Interviewer: What is the target here?

Designer: It is a VOC family protein from Acidobacteriota, and the sequence may be one domain of a longer protein. The structures, contacts and binding outcomes we discuss all come from a structure prediction model; none is a laboratory measurement.

Interviewer: Here are the two chains we start from, the second being a 70-residue minibinder.
Target: MAKLPFVHLELTTPDLAAAKAFYGELCGWTYQDHQMPVGVYSIFQTDSGPGGGMFTMPGAPTQWTPYVGVENLKESTDKAVSLGAKLLHGDTVEGMGAFSILLDPTGAMFALWEPKTA
Starting binder: MKKLKNISKEDAFLLFLISFLKFAQYYKIHGKIDEKDRREARKEAQEMEKFATNKHSKELVEKIYELLSQ

Here is the predicted structure of the unmutated complex.
Amino acid sequence: MAKLPFVHLELTTPDLAAAKAFYGELCGWTYQDHQMPVGVYSIFQTDSGPGGGMFTMPGAPTQWTPYVGVENLKESTDKAVSLGAKLLHGDTVEGMGAFSILLDPTGAMFALWEPKTA
Amino acid sequence: MKKLKNISKEDAFLLFLISFLKFAQYYKIHGKIDEKDRREARKEAQEMEKFATNKHSKELVEKIYELLSQ
Repeated sequence: MAKLPFVHLELTTPDLAAAKAFYGELCGWTYQDHQMPVGVYSIFQTDSGPGGGMFTMPGAPTQWTPYVGVENLKESTDKAVSLGAKLLHGDTVEGMGAFSILLDPTGAMFALWEPKTA
Repeated sequence: MKKLKNISKEDAFLLFLISFLKFAQYYKIHGKIDEKDRREARKEAQEMEKFATNKHSKELVEKIYELLSQ
């Protein structure tokens, strides 16, 4: 059985500018910003590990959400639910692949991501 | 390694909407968002609606707004 990797990490923060500055200084991250109607989605890369994104939403908890890479999203999502996870949302974005957003049985948010076939 | 380099503007917008939706859904399941924050998030959903030009983005915005109106 494969030991599945983290493939994306997403930060929700009340102060995106401060977070970008902090991790830029601490980790050397630089950002590709995507302007949205109501804010910015900032994407960062790392040298050898997963990259991630950062954004702001009113009322969202300040937290990191990990995305775990899977080979078959339906199978992994069904297994997660059978183990006690709660499915919050499933979707597909053509340029990225398919993913499920879940709560694990202890209440932690995480995601499963099946990358787009090359 | 999975990288989001060269993601299209349309896909980035969908990612943003899905990321917004997950916390709207979390709010519905686990408790209440502060009324000030709910009002501000609902206002943001209305602004995003003006830019939701395809079926997928329209459905996401509608669901976000519905969740934040409960």
Where on the target does the binder sit?

Designer: It sits on a broad face of strands, with greasy residues such as Met36, Tyr41, Phe55, Met96 and Met109, and polar ones such as Glu10 and Asp91. Beside them lie two loops, Pro37-Val38 and Met57 to Pro61. The binder's long helix 1 crosses the strands, helix 2 lies over the loops, and helix 3 reaches Asp91. Each round starts from the best design so far, and a change is kept only if it outperforms that design.

Interviewer: The first round pairs p.His30Tyr in helix 1 with p.Leu60His in helix 3. What do the old residues do?

Designer: Very little: His30 grazes target Leu103, and Leu60 grazes His89 and Asp91. The pair is predicted to impair binding, so it is dropped. Yet Tyr30 now rests on Leu103, and His60 hydrogen-bonds to Asp91. The binder's own His56 loses its packing on Asp91, but the contacts don't really explain the result.

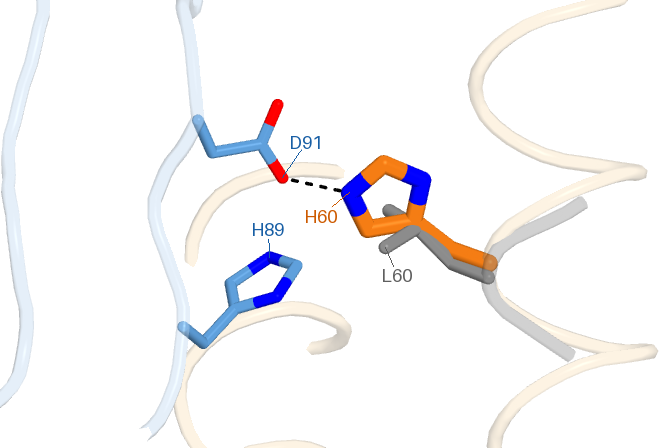
p.Leu60His on the binder, with the old side chain in gray, the new one in orange, and target residues His89 and Asp91 in blue. Each close-up shows one of several predicted models, with close polar atoms joined by dashes; only those that persist from model to model count as bonds in the text.

Interviewer: Next come p.Ala12Leu and p.Phe20Tyr, both in helix 1.

Designer: Ala12 touches target His34, and Phe20 lies against Met57. Together the substitutions outperform the previous best in silico, and both are carried forward. Leu12 covers His34, Met36 and Tyr41, while Tyr20 stays on Met57. A larger greasy side chain at position 12 probably suits this surface, though the round can't separate the two effects.

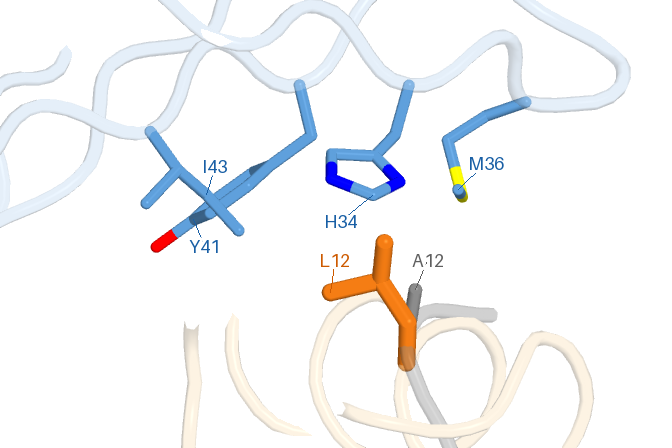
p.Ala12Leu on the binder, near target residues His34, Met36, Tyr41 and Ile43.

Interviewer: Now p.Ala41Arg, in helix 2. What does the alanine do?

Designer: It sits against target Pro58. With arginine there, predicted affinity is much lower, and the alanine stays. Arg41 still touches Pro58, but the binder's Glu40 and Glu44 lose their contact with it, and Tyr27 loses a hydrogen bond to the backbone of Gly59. The likely reason is bulk: a long, charged side chain crowds a spot that a small one fits.

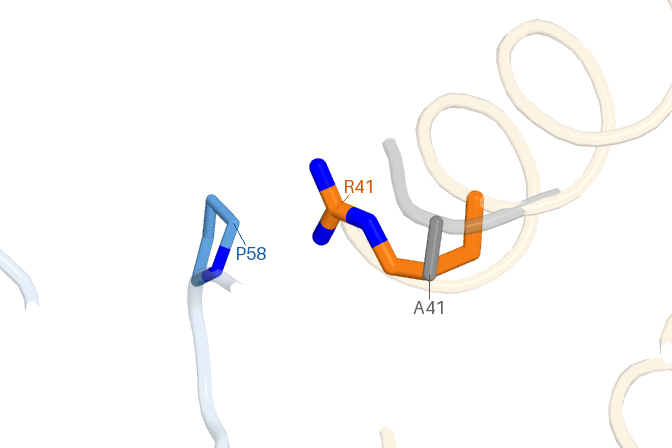
p.Ala41Arg on the binder, near target residue Pro58.

Interviewer: What about that tyrosine itself, with p.Tyr27Arg in helix 1?

Designer: Tyr27 packs on target Gly59, and its side chain hydrogen-bonds to the backbone of Gly59 and Ala60. The arginine underperforms in silico and is not kept. It finds no steady partner on the target, so the loss of the aromatic ring's contacts probably accounts for the drop.

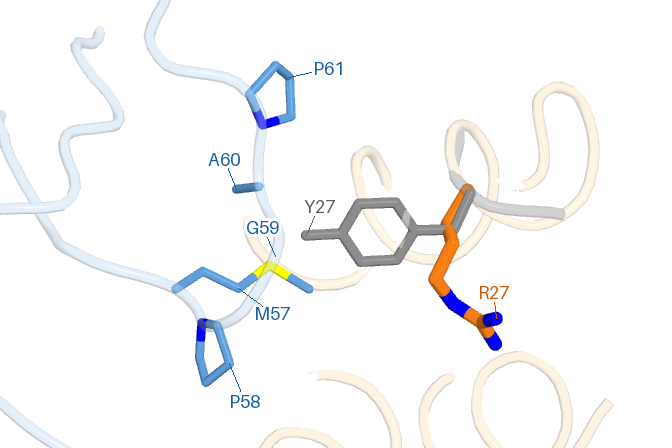
p.Tyr27Arg on the binder, near target residues Met57, Pro58, Gly59, Ala60 and Pro61.

Interviewer: Then p.Glu47Gln, in helix 2.

Designer: Glu47 lies against target Val38. Predicted affinity is essentially unchanged, so the best design so far keeps its glutamate. Gln47 makes the same contact. Val38 is uncharged, which may be why losing the negative charge matters little.

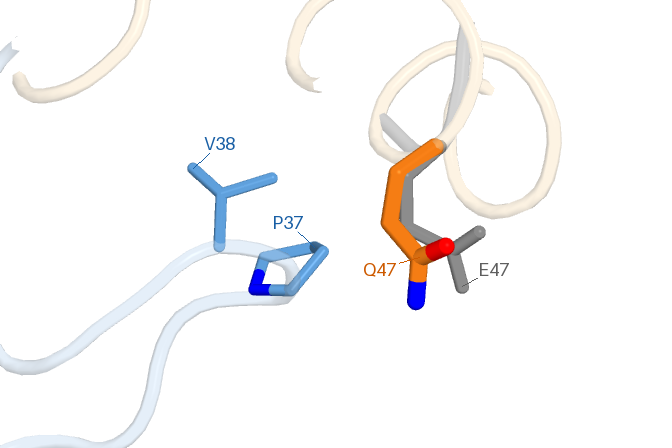
p.Glu47Gln on the binder, near target residues Pro37 and Val38.

Interviewer: The next round joins p.Lys22Glu and p.Ile29Phe, both in helix 1.

Designer: Lys22 forms a salt bridge with target Glu10, hydrogen-bonds to Tyr67, and packs on Ile101 and Met109. Ile29 rests on Lys86. The pair is predicted to impair binding and is set aside. Phe29 gains Leu88 and Leu103, while Glu22 keeps its other contacts but loses the salt bridge. Two negative charges near each other, Glu22 and Glu10, are a plausible cause, although the round doesn't isolate it.

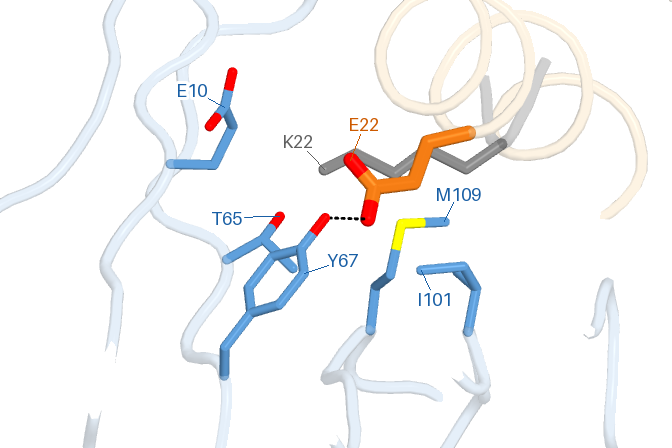
p.Lys22Glu on the binder, near target residues Glu10, Thr65, Tyr67, Ile101 and Met109.

Interviewer: And p.Phe16Ile in helix 1, together with p.Met48Trp in helix 2?

Designer: Phe16 fills a patch made by target Met36, Val38, Tyr41 and Phe55, and Met48 covers Pro37 and Val38. The double change underperforms by a wide margin in silico, and neither part is kept. The model doesn't place the altered binder with confidence, so there are no new contacts to read, and no way to tell which substitution does the harm.

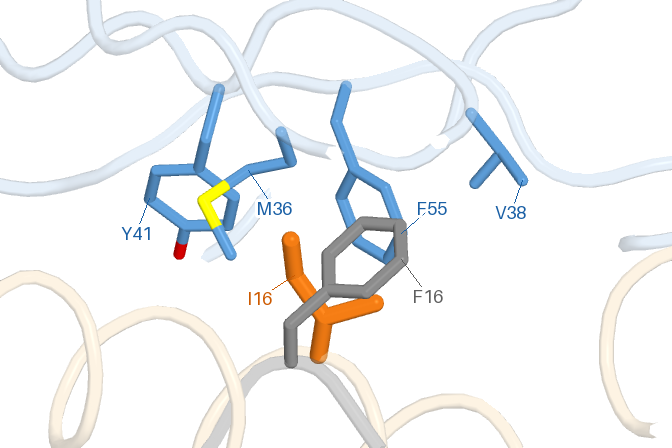
p.Phe16Ile on the binder, near target residues Met36, Val38, Tyr41 and Phe55.

Interviewer: The following round revisits two positions, with p.Lys22Arg and p.Tyr27Phe.

Designer: So Lys22 again starts with its salt bridge to target Glu10, and Tyr27 with its hydrogen bonds to the Gly59 and Ala60 backbone. Predicted affinity barely moves, and the best design so far stands. Arg22 keeps the salt bridge and the Tyr67 hydrogen bond. Phe27 gives up its hydrogen bonds but packs on Met57, Gly59 and Ala60. Keeping the positive charge and the aromatic ring may be what holds the prediction level.

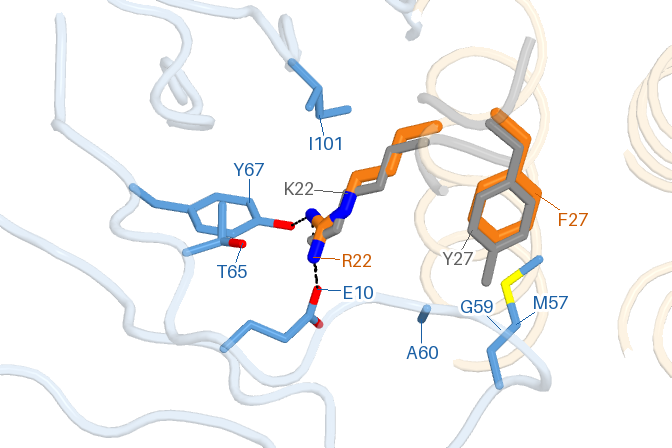
p.Lys22Arg and p.Tyr27Phe on the binder, near target residues Glu10, Met57, Gly59, Ala60, Thr65, Tyr67 and Ile101.

Interviewer: Now p.Lys5Arg, in the binder's opening loop.

Designer: Lys5 only brushes target Gln32. The change is expected neither to help nor to hurt, and the lysine stays. Arg5 settles on Gln45 instead. Both side chains are long and positively charged, which fits the flat result.

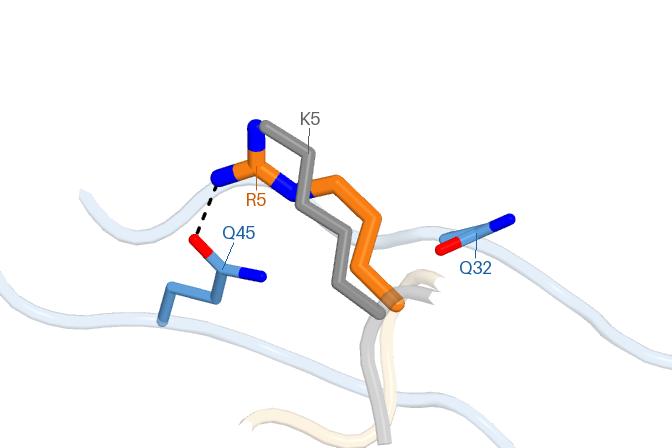
p.Lys5Arg on the binder, near target residues Gln32 and Gln45.

Interviewer: Next, p.Phe23Val in helix 1. What does the phenylalanine hold?

Designer: A good deal: target Thr12, Met57, Ala60, Pro61, Gln63 and Met109. Even so, valine is predicted to improve binding, and it joins the best design so far. Val23 touches Thr12, Phe55, Met57 and Pro61, and the binder's neighboring Tyr26 now reaches Pro61 and Gln63. The smaller side chain may leave room for that tyrosine.

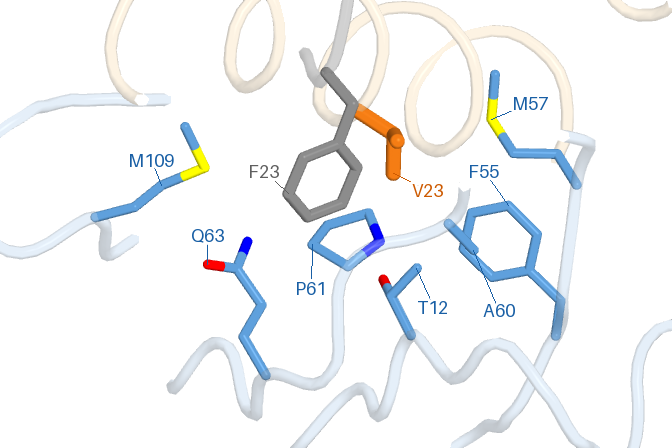
p.Phe23Val on the binder, near target residues Thr12, Phe55, Met57, Ala60, Pro61, Gln63 and Met109.

Interviewer: Then p.Leu15Val, also in helix 1.

Designer: Leu15 packs on target Val93, Met96 and Phe99. Predicted affinity is about the same with valine, so leucine remains. That is surprising, because Val15 only grazes Met96. The contacts offer no explanation for how little this costs.

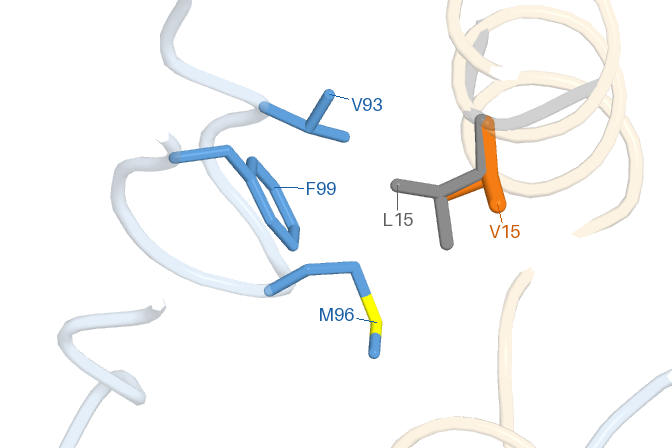
p.Leu15Val on the binder, near target residues Val93, Met96 and Phe99.

Interviewer: Helix 3 comes up again, with p.His56Tyr and p.Lys63Tyr.

Designer: His56 packs on target Asp91 and hydrogen-bonds to it, and Lys63 hydrogen-bonds to His89. The two tyrosines together underperform in silico and are not adopted. Tyr56 merely skims Thr92 and Glu94, while Tyr63 packs on His89. Both hydrogen bonds are gone, which may be the cause, but the blame can't be divided.

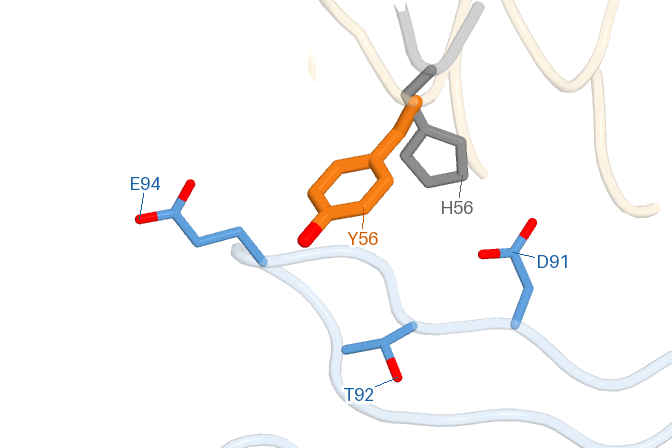
p.His56Tyr on the binder, near target residues Asp91, Thr92 and Glu94.

Interviewer: Now p.Met48Leu, alone this time.

Designer: Met48 covers target Pro37 and Val38. The swap leaves predicted affinity about where it was, and methionine stays. Leu48 touches the same two residues, as one might expect from another greasy side chain of similar size.

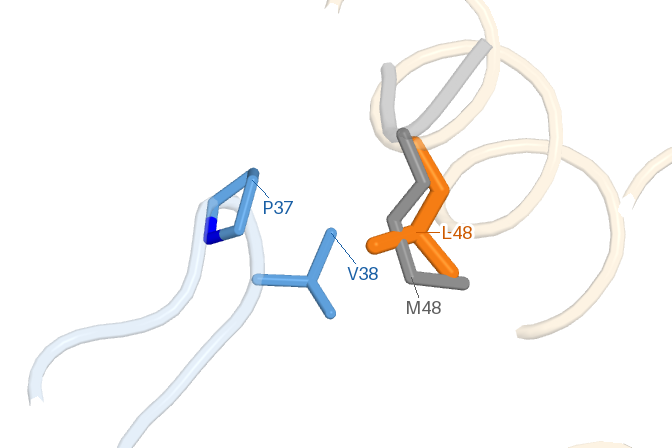
p.Met48Leu on the binder, near target residues Pro37 and Val38.

Interviewer: The next round combines p.Lys2Glu in the opening loop with another try at p.Lys22Arg.

Designer: Lys2 only skims target Gly95. Lys22 has its salt bridge with Glu10 and now hydrogen-bonds to Thr65. The pair makes no real difference to predicted affinity and isn't carried forward. Arg22 repeats the lysine's contacts, and Glu2 just grazes Gln45. Arginine's matching charge probably lets it stand in for lysine.

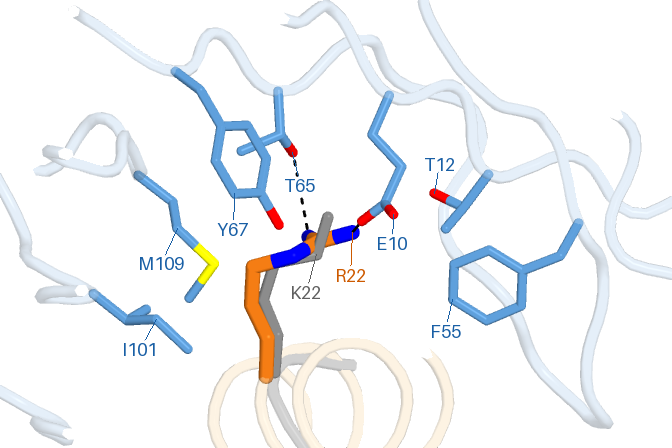
p.Lys22Arg on the binder, near target residues Glu10, Thr12, Phe55, Thr65, Tyr67, Ile101 and Met109.

Interviewer: And p.Phe16Leu, paired with p.Glu59Arg in helix 3?

Designer: Phe16 still fills the patch of target Met36, Val38, Tyr41 and Phe55, while Glu59 has no steady contact. Predicted affinity is lower, and the pair is rejected. Leu16 holds only Met36, and Arg59 touches nothing steadily. Losing the broad aromatic side chain is the likelier cause, though the round doesn't prove it.

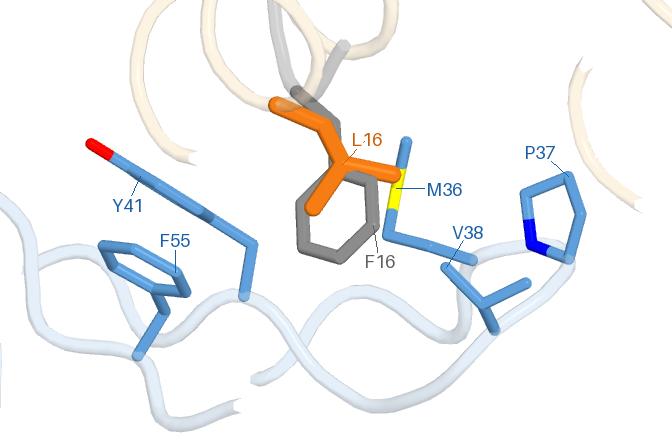
p.Phe16Leu on the binder, near target residues Met36, Pro37, Val38, Tyr41 and Phe55.

Interviewer: Last, p.Lys22Pro.

Designer: Here Lys22 has the same salt bridge and Thr65 hydrogen bond, plus packing on target Thr65, Ile101 and Met109. Proline is expected to hurt badly, and lysine stays. Pro22 keeps Ile101 and adds Leu88, but both polar links vanish. Proline carries no charge and tends to disrupt a helix, which probably explains the size of the drop.

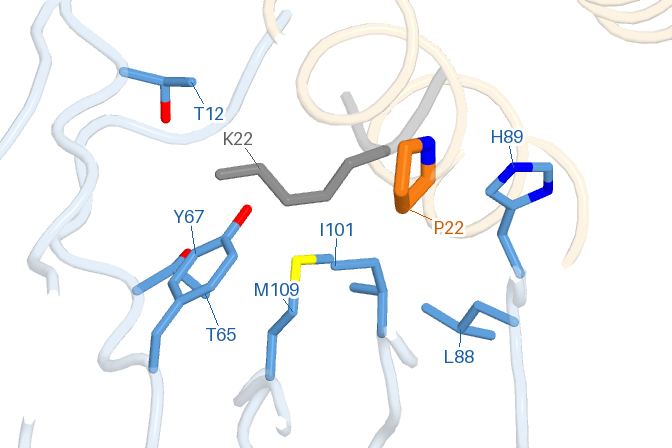
p.Lys22Pro on the binder, near target residues Thr12, Thr65, Tyr67, Leu88, His89, Ile101 and Met109.

Interviewer: So which design finishes as the best?

Designer: The one carrying p.Ala12Leu, p.Phe20Tyr and p.Phe23Val. Its predicted affinity is much higher than the starting design's, though whether it really binds is unknown.
Final binder: MKKLKNISKEDLFLLFLISYLKVAQYYKIHGKIDEKDRREARKEAQEMEKFATNKHSKELVEKIYELLSQ

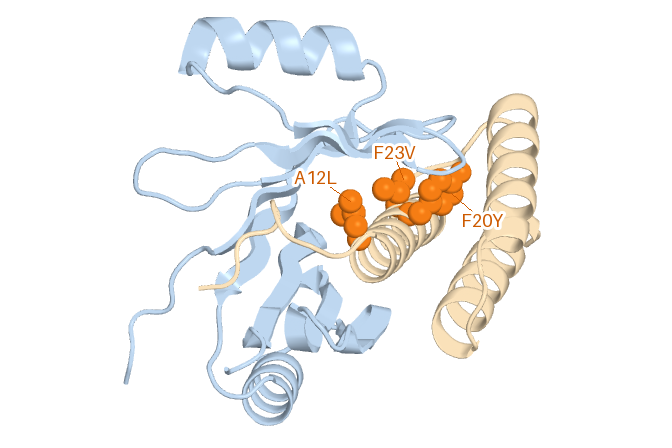
The whole final complex, with the target in pale blue, the binder in pale orange, and the side chains that differ from the start as orange spheres.

Interviewer: What does this target want from a binder?

Designer: The predictions favor a helix 1 that matches the strands closely. Position 22 wants a positive charge facing target Glu10: arginine does as well as lysine in both paired rounds, while proline alone is very costly. Position 16 seems to want phenylalanine over the Met36, Val38, Tyr41 and Phe55 patch, since both smaller replacements fall short, though each has a partner. Position 27 favors an aromatic ring beside Gly59, and arginine there hurts.

Size matters as well. Position 23 prefers valine to phenylalanine, and position 12 probably benefits from leucine, although that gain is shared with Tyr20. On helix 2, position 41 should stay small against Pro58. Position 48 accepts methionine or leucine over Pro37 and Val38.

In helix 3, keeping His56 near Asp91 and Lys63 near His89 looks prudent, but they are only tested together. Positions 5, 15 and 47 tolerate the conservative swaps tried. What to avoid, on these predictions, is a long charged side chain at position 41 or 27, a proline at 22, and probably a negative charge there too. An added contact alone is no guarantee: the first round gains some and still does worse.